# Shaping a minibinder for a Devosia N-acetyltransferase

Our target is a GNAT family N-acetyltransferase from Devosia.

Target sequence: MAQARVAPQGVTFRAANAEDVDAIVDIFGRSRAVAMPFLPKLHTAEEDRGFIAGVISEARVTLVSLDKPIGFMAETEGWIDHLYLHPDFRGRGIGEALVRQAMARQGRLQLWCFAENYPARRFYERLSFAIERQTSGDNEEGLPDILYVWQREPA

The binder is a helical miniprotein of 69 residues.

Starting sequence: MSRLEELREEILRLFFELKEVKGKDVDRHIELRRRIRELKIEYRALAKKEGVNVVELYAATYMNFHAAV

Folding the sequences together gives this model.
């Protein structure tokens, strides 16, 4: 079992609400542009905002902050639907802390990850997620993706 | 019913099913993603031709499922 990372001092976690939409949209856009430059540009800022507002209303969204919002995770029953960190705050145990919070709440988790996002793939595999399916790009982006699954081991 | 209205209704119906099958039928989920993408390509082309704004539909049926870190 991989050793848990301690979140950086000063990092806080809270539930997001509708007033957080613009902050989360900024994190979503900035993280994707830096971490996944291979993504096509498919949506307008207006579409992104509408999407994020829907995510906040329909999912458990955990907002991560220091002096300002720097990341978020959206989860639904059995899923990590989204996990994005500001690029400058990766590699500090924040992502692991978020995923372990989801693992504490749920006995089984699934997520989709782009096959070309090698850092994210290494991250999830280190946290004991395993490949369940691979696709050739049956998604809006037209890019191969991977269904990852984690399940809590029986005590 | 116009072709745009037919496409809009079909896209919304399939997107509802997509959410229903999530985590239950991965093969159907993948097929629905493909079908919705095809219909949205047709919808956008026709909407452009007819001067119809796509933002409301595309925000409501935004297909982003991916976690990153």
């Amino acid at each position: 079992m991989a050793q848990a990372r301690v979140a950086p001092q000063g990092v806080t976690f809270r539930a997001a609400n509708a007033e957080d939409v613009d902050a989360i949209v900024d994190i979503f856009g900035r993280s994707r542009a830096v971490a996944m430059p291979f993504l096509p540009k498919l949506h307008t800022a207006e579409e992104d905002r509408g999407f994020i507002a829907g995510v906040i209303s329909e999912a458990r969204v955990t907002l991560v902050s220091l002096d300002k919002p720097i990341g978020f995770m959206a989860e639904t029953e059995g899923w990590i639907d989204h996990l994005y960190l500001h690029p400058d705050f990766r590699g500090r145990g924040i992502g692991e802390a978020l995923v372990r919070q989801a693992m504490a709440r749920q006995g089984r988790l699934q997520l989709w990850c782009f096959a070309e996002n090698y850092p994210a793939r290494r991250f999830y595999e280190r946290l004991s997620f395993a490949i369940e399916r691979q696709t050739s790009g049956d998604n809006e982006e037209g890019l191969p993706d991977i269904l990852y699954v984690w399940q809590r081991e029986p005590a | 019913m116009s072709r745009l209205e037919e496409l809009r209704e079909e896209i919304l119906r399939l997107f509802f099913e997509l959410k229903e099958v999530k985590g239950k039928d991965v093969d159907r989920h993948i097929e629905l993603r493909r079908r919705i993408r095809e219909l949205k390509i047709e919808y956008r082309a026709l909407a452009k031709k007819e001067g119809v704004n796509v933002v409301e539909l595309y925000a409501a049926t935004y297909m982003n499922f991916h976690a990153a870190v």

The site on the target mixes aromatic side chains, including Phe51, Trp79, Trp112 and Tyr124, with acidic ones, including Glu47, Asp81, Glu140 and Asp145. The binder meets it with its second and third helices, the loop carrying Lys22, and a tail running from Tyr62 to Val69.

Every structure and binding effect here comes from computation, not measurement. Each mutant is made from the best design so far, called the template, and compared with it. Substitutions always refer to the binder.

## 1. I30W and R37L

Can you tell me whether I30W with R37L improves or worsens binding? It worsens predicted binding greatly.

In the binder's second helix, Ile30 rests against the target's Trp112, Thr135 and Asp138, while Arg37 hydrogen-bonds to the target backbone at Asn139 and Glu140. The mutant cannot be placed reliably, so we have no new contacts to inspect. Tryptophan may be too bulky, and a leucine side chain cannot form those bonds, but either substitution could be responsible.

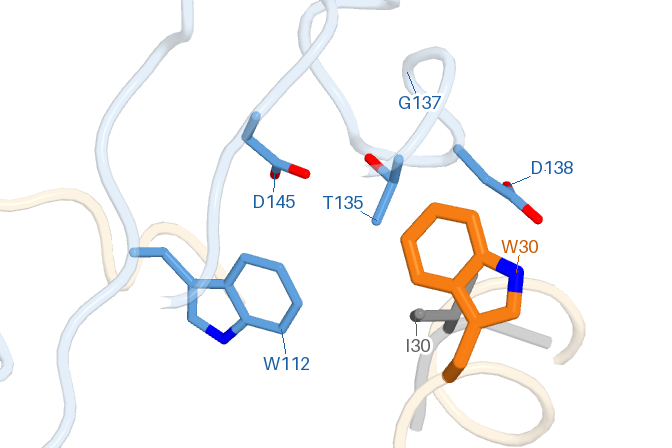
I30W is shown near target Trp112, Thr135 and Asp138, with the old side chain gray, the new one orange and target residues blue. These views use one predicted model apiece and draw its polar contacts as dashes; the description keeps to bonds found in a majority of the models.

## 2. K22F and D27A

Should the mutant with K22F and D27A bind worse than the template? Yes, it is predicted to bind far worse.

Binder Lys22 lies against target Trp79 and forms a salt bridge with target Asp81. Phenylalanine keeps the ring contact but has no charge to pair. Binder position 27 only grazes target Arg133, before and after. The lost bridge is the likelier cause, though this pair cannot prove it.

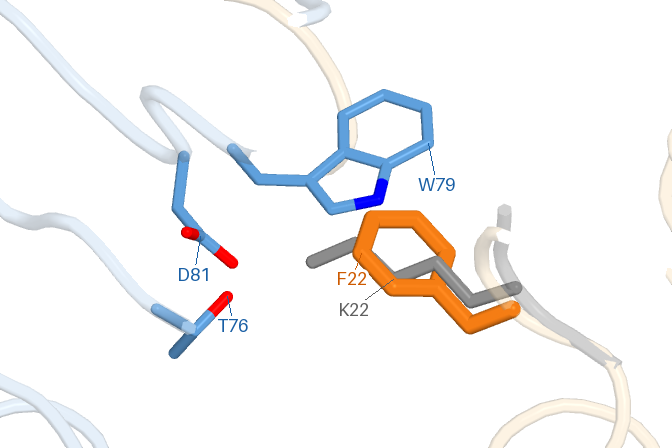
K22F is shown with target Thr76, Trp79 and Asp81.

## 3. K22R

If K22R is the only difference from the template, does binding remain the same? Yes, predicted binding is about the same, and lysine stays.

Arginine preserves both the contact with target Trp79 and the bridge to target Asp81. Binder Met63 also gains a backbone hydrogen bond to target Glu140, without evident benefit. Either long, positive side chain seems to serve.

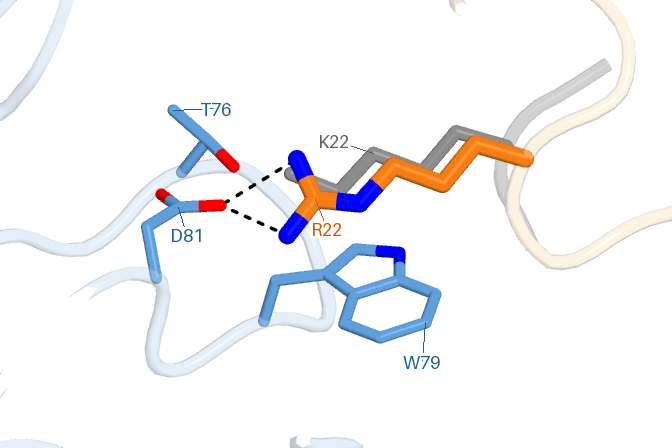
K22R is shown with target Thr76, Trp79 and Asp81.

## 4. K22D and F65Y

Here is a claim: the mutant with K22D and F65Y binds about as well as the template. True or false? False; it is predicted to bind worse.

Binder Asp22 still touches target Trp79, but one acid cannot form a salt bridge with another, so the link to target Asp81 goes. In the binder's tail, Tyr65 meets target Asp81 and His82, whereas Phe65 meets target Trp112. Binder Val26 also loses that tryptophan, and binder Tyr58 and Tyr62 lose target Glu47. Both the charge reversal and the rearrangement may contribute.

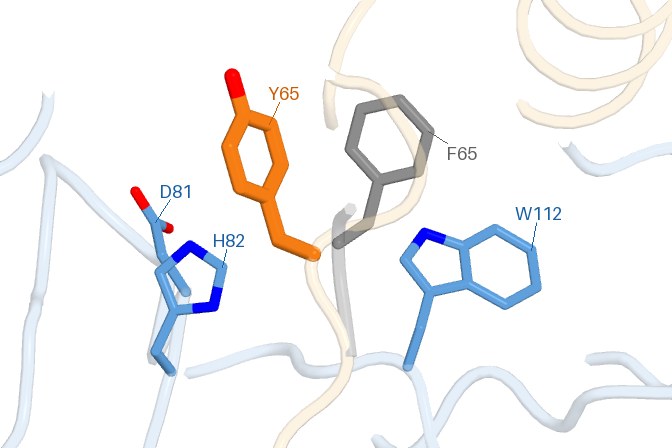
F65Y is shown with target Asp81, His82 and Trp112.

## 5. K22R and N64D

Does K22R with N64D reduce binding? No, predicted binding holds, and the template is unchanged.

Arginine again keeps the bridge to target Asp81. Binder Asp64, like asparagine, sits among target Phe28, Phe51 and His82, but exchanges a hydrogen bond to that histidine for a salt bridge with target Arg32. It also lies near target Glu141, whose negative charge may cancel the gain.

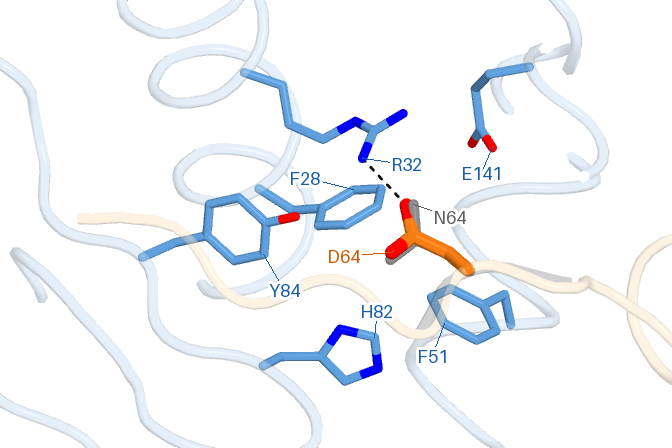
N64D is shown with target Phe28, Arg32, Phe51, His82 and Glu141.

## 6. Y62W and A67E

Do Y62W and A67E together improve or worsen binding? They are predicted to worsen it.

Binder Tyr62 hydrogen-bonds to target Asp48. Tryptophan loses that bond and the contact with target Glu47, while reaching target Phe28. Further along the tail, Ala67 pairs its backbone with that of target Trp112. Glutamate loses this pairing, despite a new backbone bond to target Asn117, and puts a charge beside target Leu111 and Tyr124. Burying that charge could be costly, but we cannot separate the two substitutions.

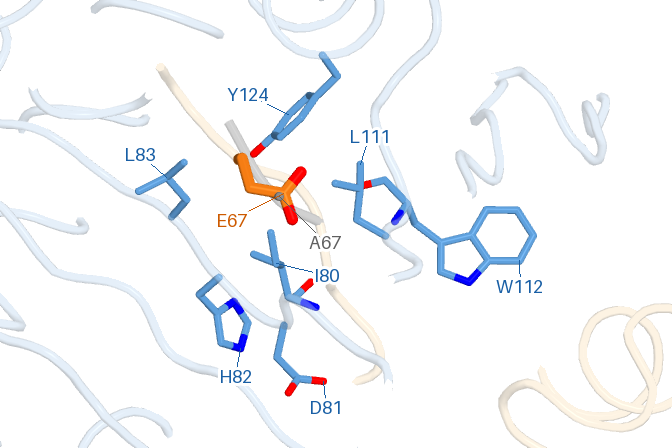
A67E is shown with target His82, Leu83, Leu111, Trp112 and Tyr124.

## 7. V26I and Y58F

Should we expect V26I with Y58F to bind worse than the template? No, the prediction is about the same, and neither is kept.

The larger Ile26 in the binder's second helix stays against target Arg133 and trades target Trp112 for Leu147. In the third helix, Phe58 touches target Glu47 just as tyrosine does, suggesting that the hydroxyl adds little.

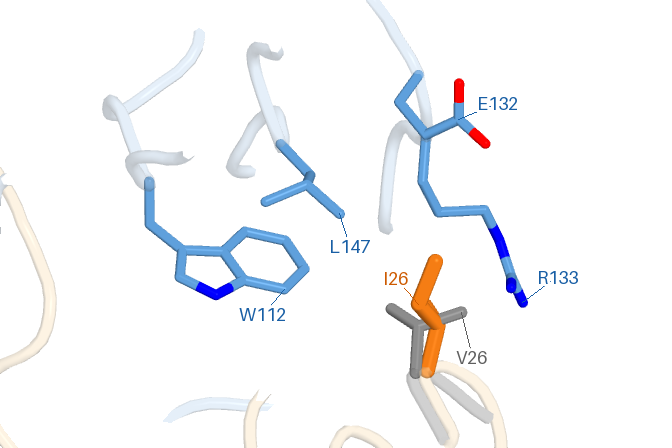
V26I is shown with target Trp112, Arg133 and Leu147.

## 8. V55T and N64S

If V55T and N64S are the only differences, does binding remain the same? No, predicted binding increases, and this mutant becomes the template.

Binder Val55, in the third helix, presents a nonpolar side chain to target Glu46 and Glu47. Threonine is similar in size and gives up the first contact, but hydrogen-bonds to the second glutamate. Binder Ser64 keeps the contact with target Phe51 while losing target Phe28 and His82. A hydroxyl facing an acid is a plausible source of the gain, though neither substitution is tested alone.

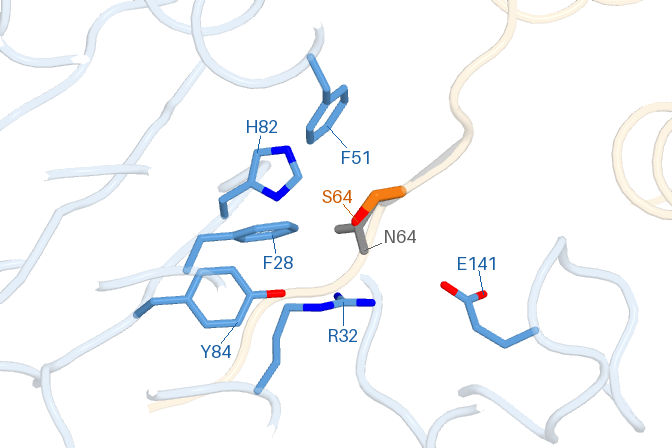
N64S is shown with target Phe28, Phe51, His82 and Glu141.

## 9. K22R

True or false: on this template, K22R leaves binding about equal? True, according to the prediction, so lysine remains.

Binder Lys22 now also hydrogen-bonds to target Thr76. Arginine drops that bond but retains target Trp79 and the bridge to target Asp81, while binder His29 regains contact with target Trp112. The threonine bond appears dispensable.

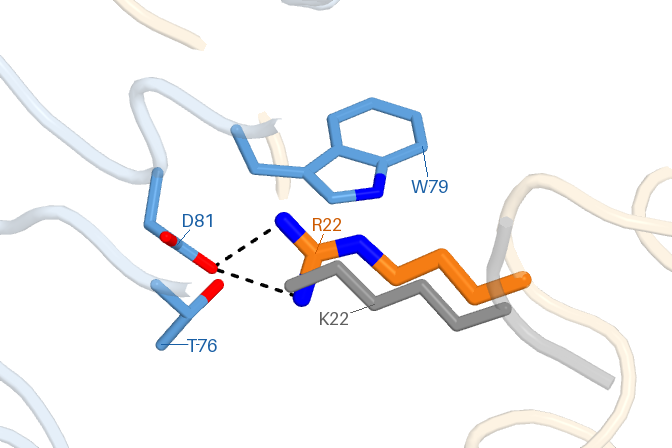
K22R is shown beside target Thr76, Trp79 and Asp81.

## 10. A59G and A67I

Does A59G with A67I reduce binding? No, computed binding holds, and we stay with the template.

Binder position 59 hardly reaches target Glu47 as either alanine or glycine. Binder Ile67 keeps alanine's contacts with target His82, Leu111 and Tyr124, and its backbone pairing with target Trp112. Its neighbor Ala68 loses a backbone bond to target Tyr124. There seems to be room for a larger nonpolar group at 67, with no clear reward.

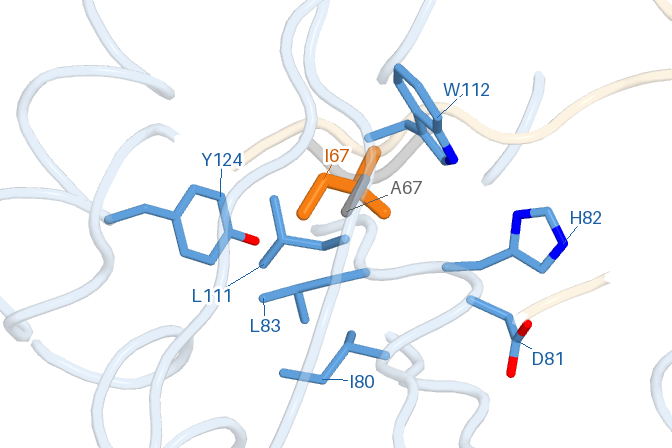
A67I is shown with target His82, Leu111, Trp112 and Tyr124.

## 11. R33F and R37H

Can you tell whether R33F with R37H improves or worsens binding? It worsens predicted binding by a wide margin.

Binder Arg33 forms a salt bridge with target Asp145 and a hydrogen bond to the backbone of target Asp138. Binder Arg37 bonds to the backbone of target Asn139. Phenylalanine still lies against this target loop but makes neither of arginine's bonds, and histidine finds no stable contact. New salt bridges from binder Lys19 and Arg34 do not compensate. The lost polar grip probably matters, although each arginine's share is unknown.

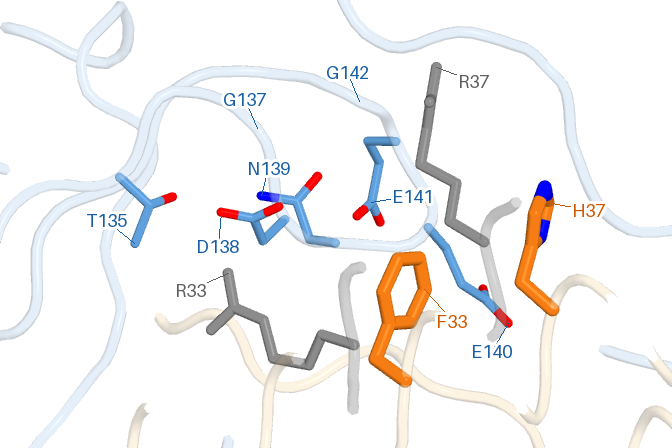
R33F and R37H are shown with target Asp138, Asn139, Glu140 and Gly142.

## 12. K22Y and F65L

Should the mutant with K22Y and F65L bind worse than the template? Yes, its predicted binding is weaker.

Binder Tyr22 stays against target Trp79 but offers target Asp81 a neutral hydrogen bond in place of a salt bridge. Binder Leu65 touches that aspartate instead of target Trp112, and the end of the tail loses links to target Ala120 and Tyr124. Once more, a setback accompanies loss of the positive charge at 22, and once more a second substitution clouds the cause.

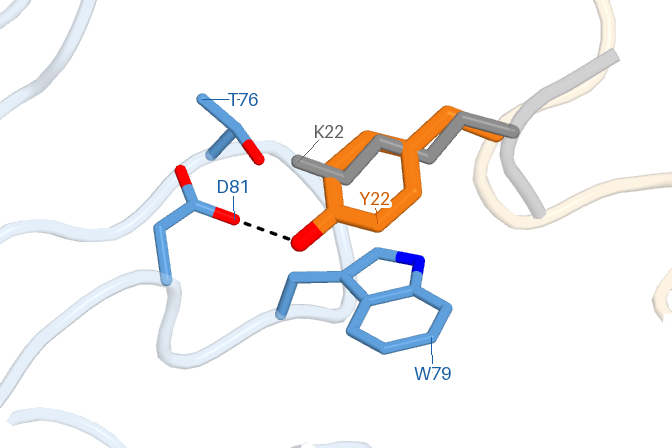
K22Y is shown with target Thr76, Trp79 and Asp81.

## 13. Y62M and S64T

With only Y62M and S64T changed, would binding remain the same? Yes, it is expected to stay about level, and neither is carried forward.

Binder Met62 keeps contact with target His43, Glu47 and Phe51 but loses the hydrogen bond to target Asp48. Binder Thr64, with its extra methyl group, reaches target Phe28 as well as Phe51. Either tyrosine's bond is worth little, or the new contacts offset its loss.

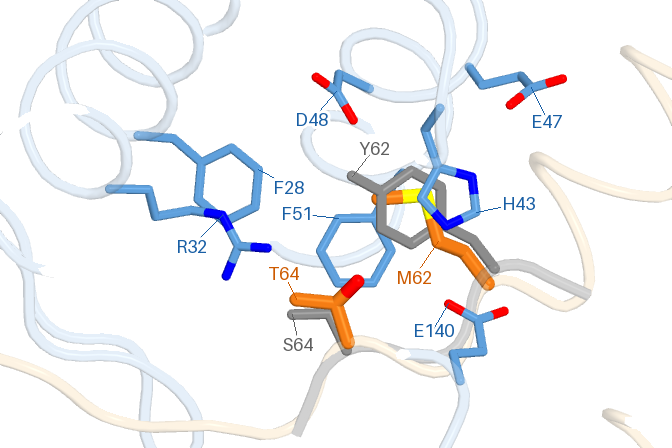
Y62M and S64T are shown with target Phe28, His43, Glu47, Asp48 and Phe51.

## 14. Y58M and F65E

Another claim: the mutant with Y58M and F65E and the template bind about equally. True or false? False; the mutant is predicted to bind better and becomes the template.

Binder Tyr58 touches target His43, whereas the flexible methionine meets target Glu47. Binder Glu65 keeps phenylalanine's contact with target Trp112, so that contact needs no ring on the binder's side. Elsewhere, binder Arg37 gains a bond to the backbone of target Glu140, and binder Ile30 reaches target Arg133. These shifts may help, but the contacts do not explain why another acid would suit this acidic site.

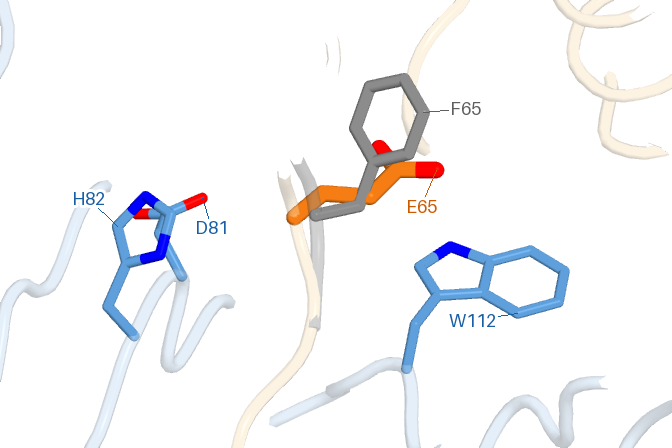
F65E is shown with target Asp81, His82 and Trp112.

## 15. Y62K

Does Y62K reduce binding? No, modelled binding holds, and tyrosine stays.

Lysine replaces the hydrogen bond to target Asp48 with a salt bridge and adds a hydrogen bond to target His43. However, it loses target Glu47 and brings its positive charge near target Arg32. Attraction and repulsion may roughly balance.

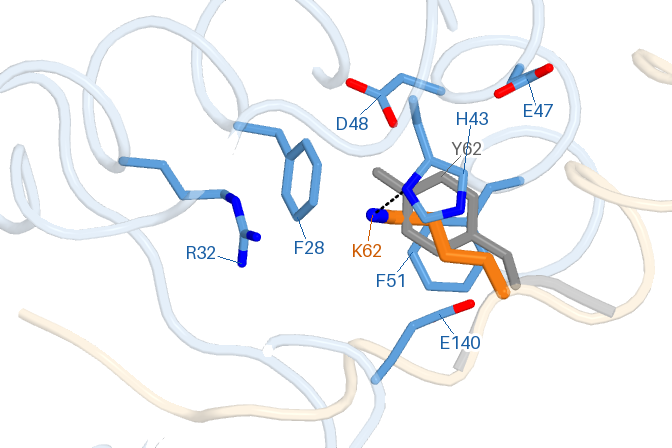
Y62K is shown with target Arg32, His43, Glu47 and Asp48.

## 16. Y62N

Does Y62N improve or worsen binding? It improves predicted binding, and asparagine enters the template.

The smaller side chain gives up target Phe28, His43, Glu47 and Asp48, keeps target Phe51 and adds target Glu140. Binder His66 gains a backbone pairing with target Asp81, while binder Arg37 and Ala68 lose hydrogen bonds. This lone substitution earns the credit, but the contacts leave the reason unclear. Perhaps a short polar residue lets the tail settle in a way that the larger tyrosine, tryptophan, methionine and lysine do not.

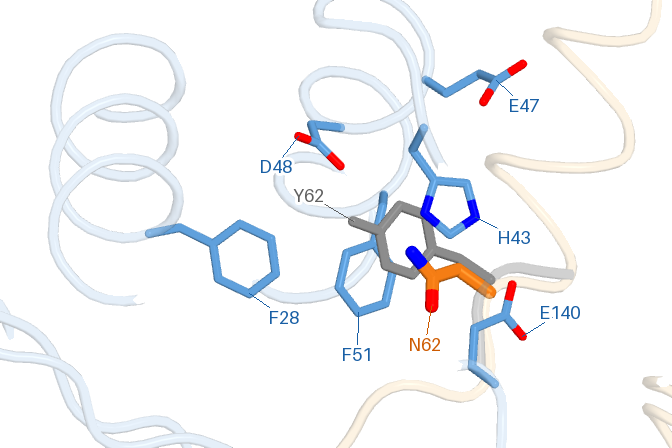
Y62N is shown with target His43, Asp48, Phe51 and Glu140.

## 17. M63I and A68P

Should the mutant with M63I and A68P bind worse than the template? Yes, it is predicted to, and it is set aside.

Binder Ile63 preserves methionine's contact and backbone bond with target Glu140. Binder Pro68 still touches target Met36 and Tyr84, but loses alanine's backbone pairing with target Leu83. The pairing of binder His66 with target Asp81 also disappears. Proline, which lacks an amide hydrogen and constrains the chain, is the likelier cause, though it is not tested alone.

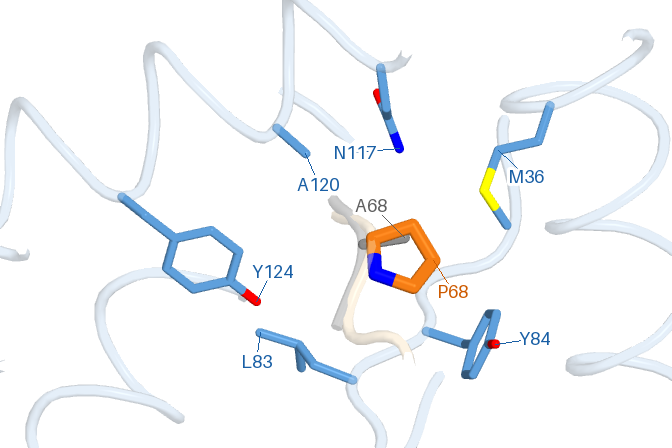
A68P is shown with target Met36, Leu83, Tyr84 and Tyr124.

## What this target wants

The best design is mutant 16, carrying V55T, Y58M, Y62N, S64 in place of the original asparagine (N64S), and F65E. It is predicted to bind far better than the start, and its interface is modelled with confidence.

Final sequence: MSRLEELREEILRLFFELKEVKGKDVDRHIELRRRIRELKIEYRALAKKEGVNVTELMAATNMSEHAAV

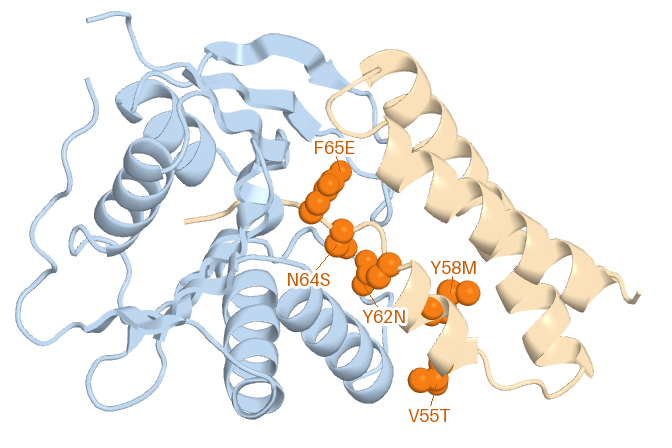
The final complex is shown with the target pale blue, the binder pale orange and side chains that differ from the start as orange spheres.

The predictions favor long, positive side chains at several binder positions: lysine or arginine at 22 for target Trp79 and Asp81, and arginines at 33 and 37 along the target stretch from Asp138 to Asp145. They also favor keeping binder Ile30 against target Trp112. In the third helix, the preferred design faces target Glu47 with threonine at 55 and methionine at 58.

In the binder's tail, the predictions favor asparagine at 62, alongside a small polar residue at 64 and a residue at 65 that stays against target Trp112, as glutamate does. Binder residues 66 to 68 should remain free to pair with the target backbone at Asp81, Trp112 and Leu83, with a nonpolar side chain at 67.

The designs predicted to bind worse remove the positive charge at 22, put tryptophan at 30 or 62, replace the arginines at 33 and 37, or introduce glutamate at 67 or proline at 68. Each warning comes from paired substitutions, so the safest lesson is the shared one: the predictions favor preserving the binder's positive anchors and its tail's backbone hydrogen bonds.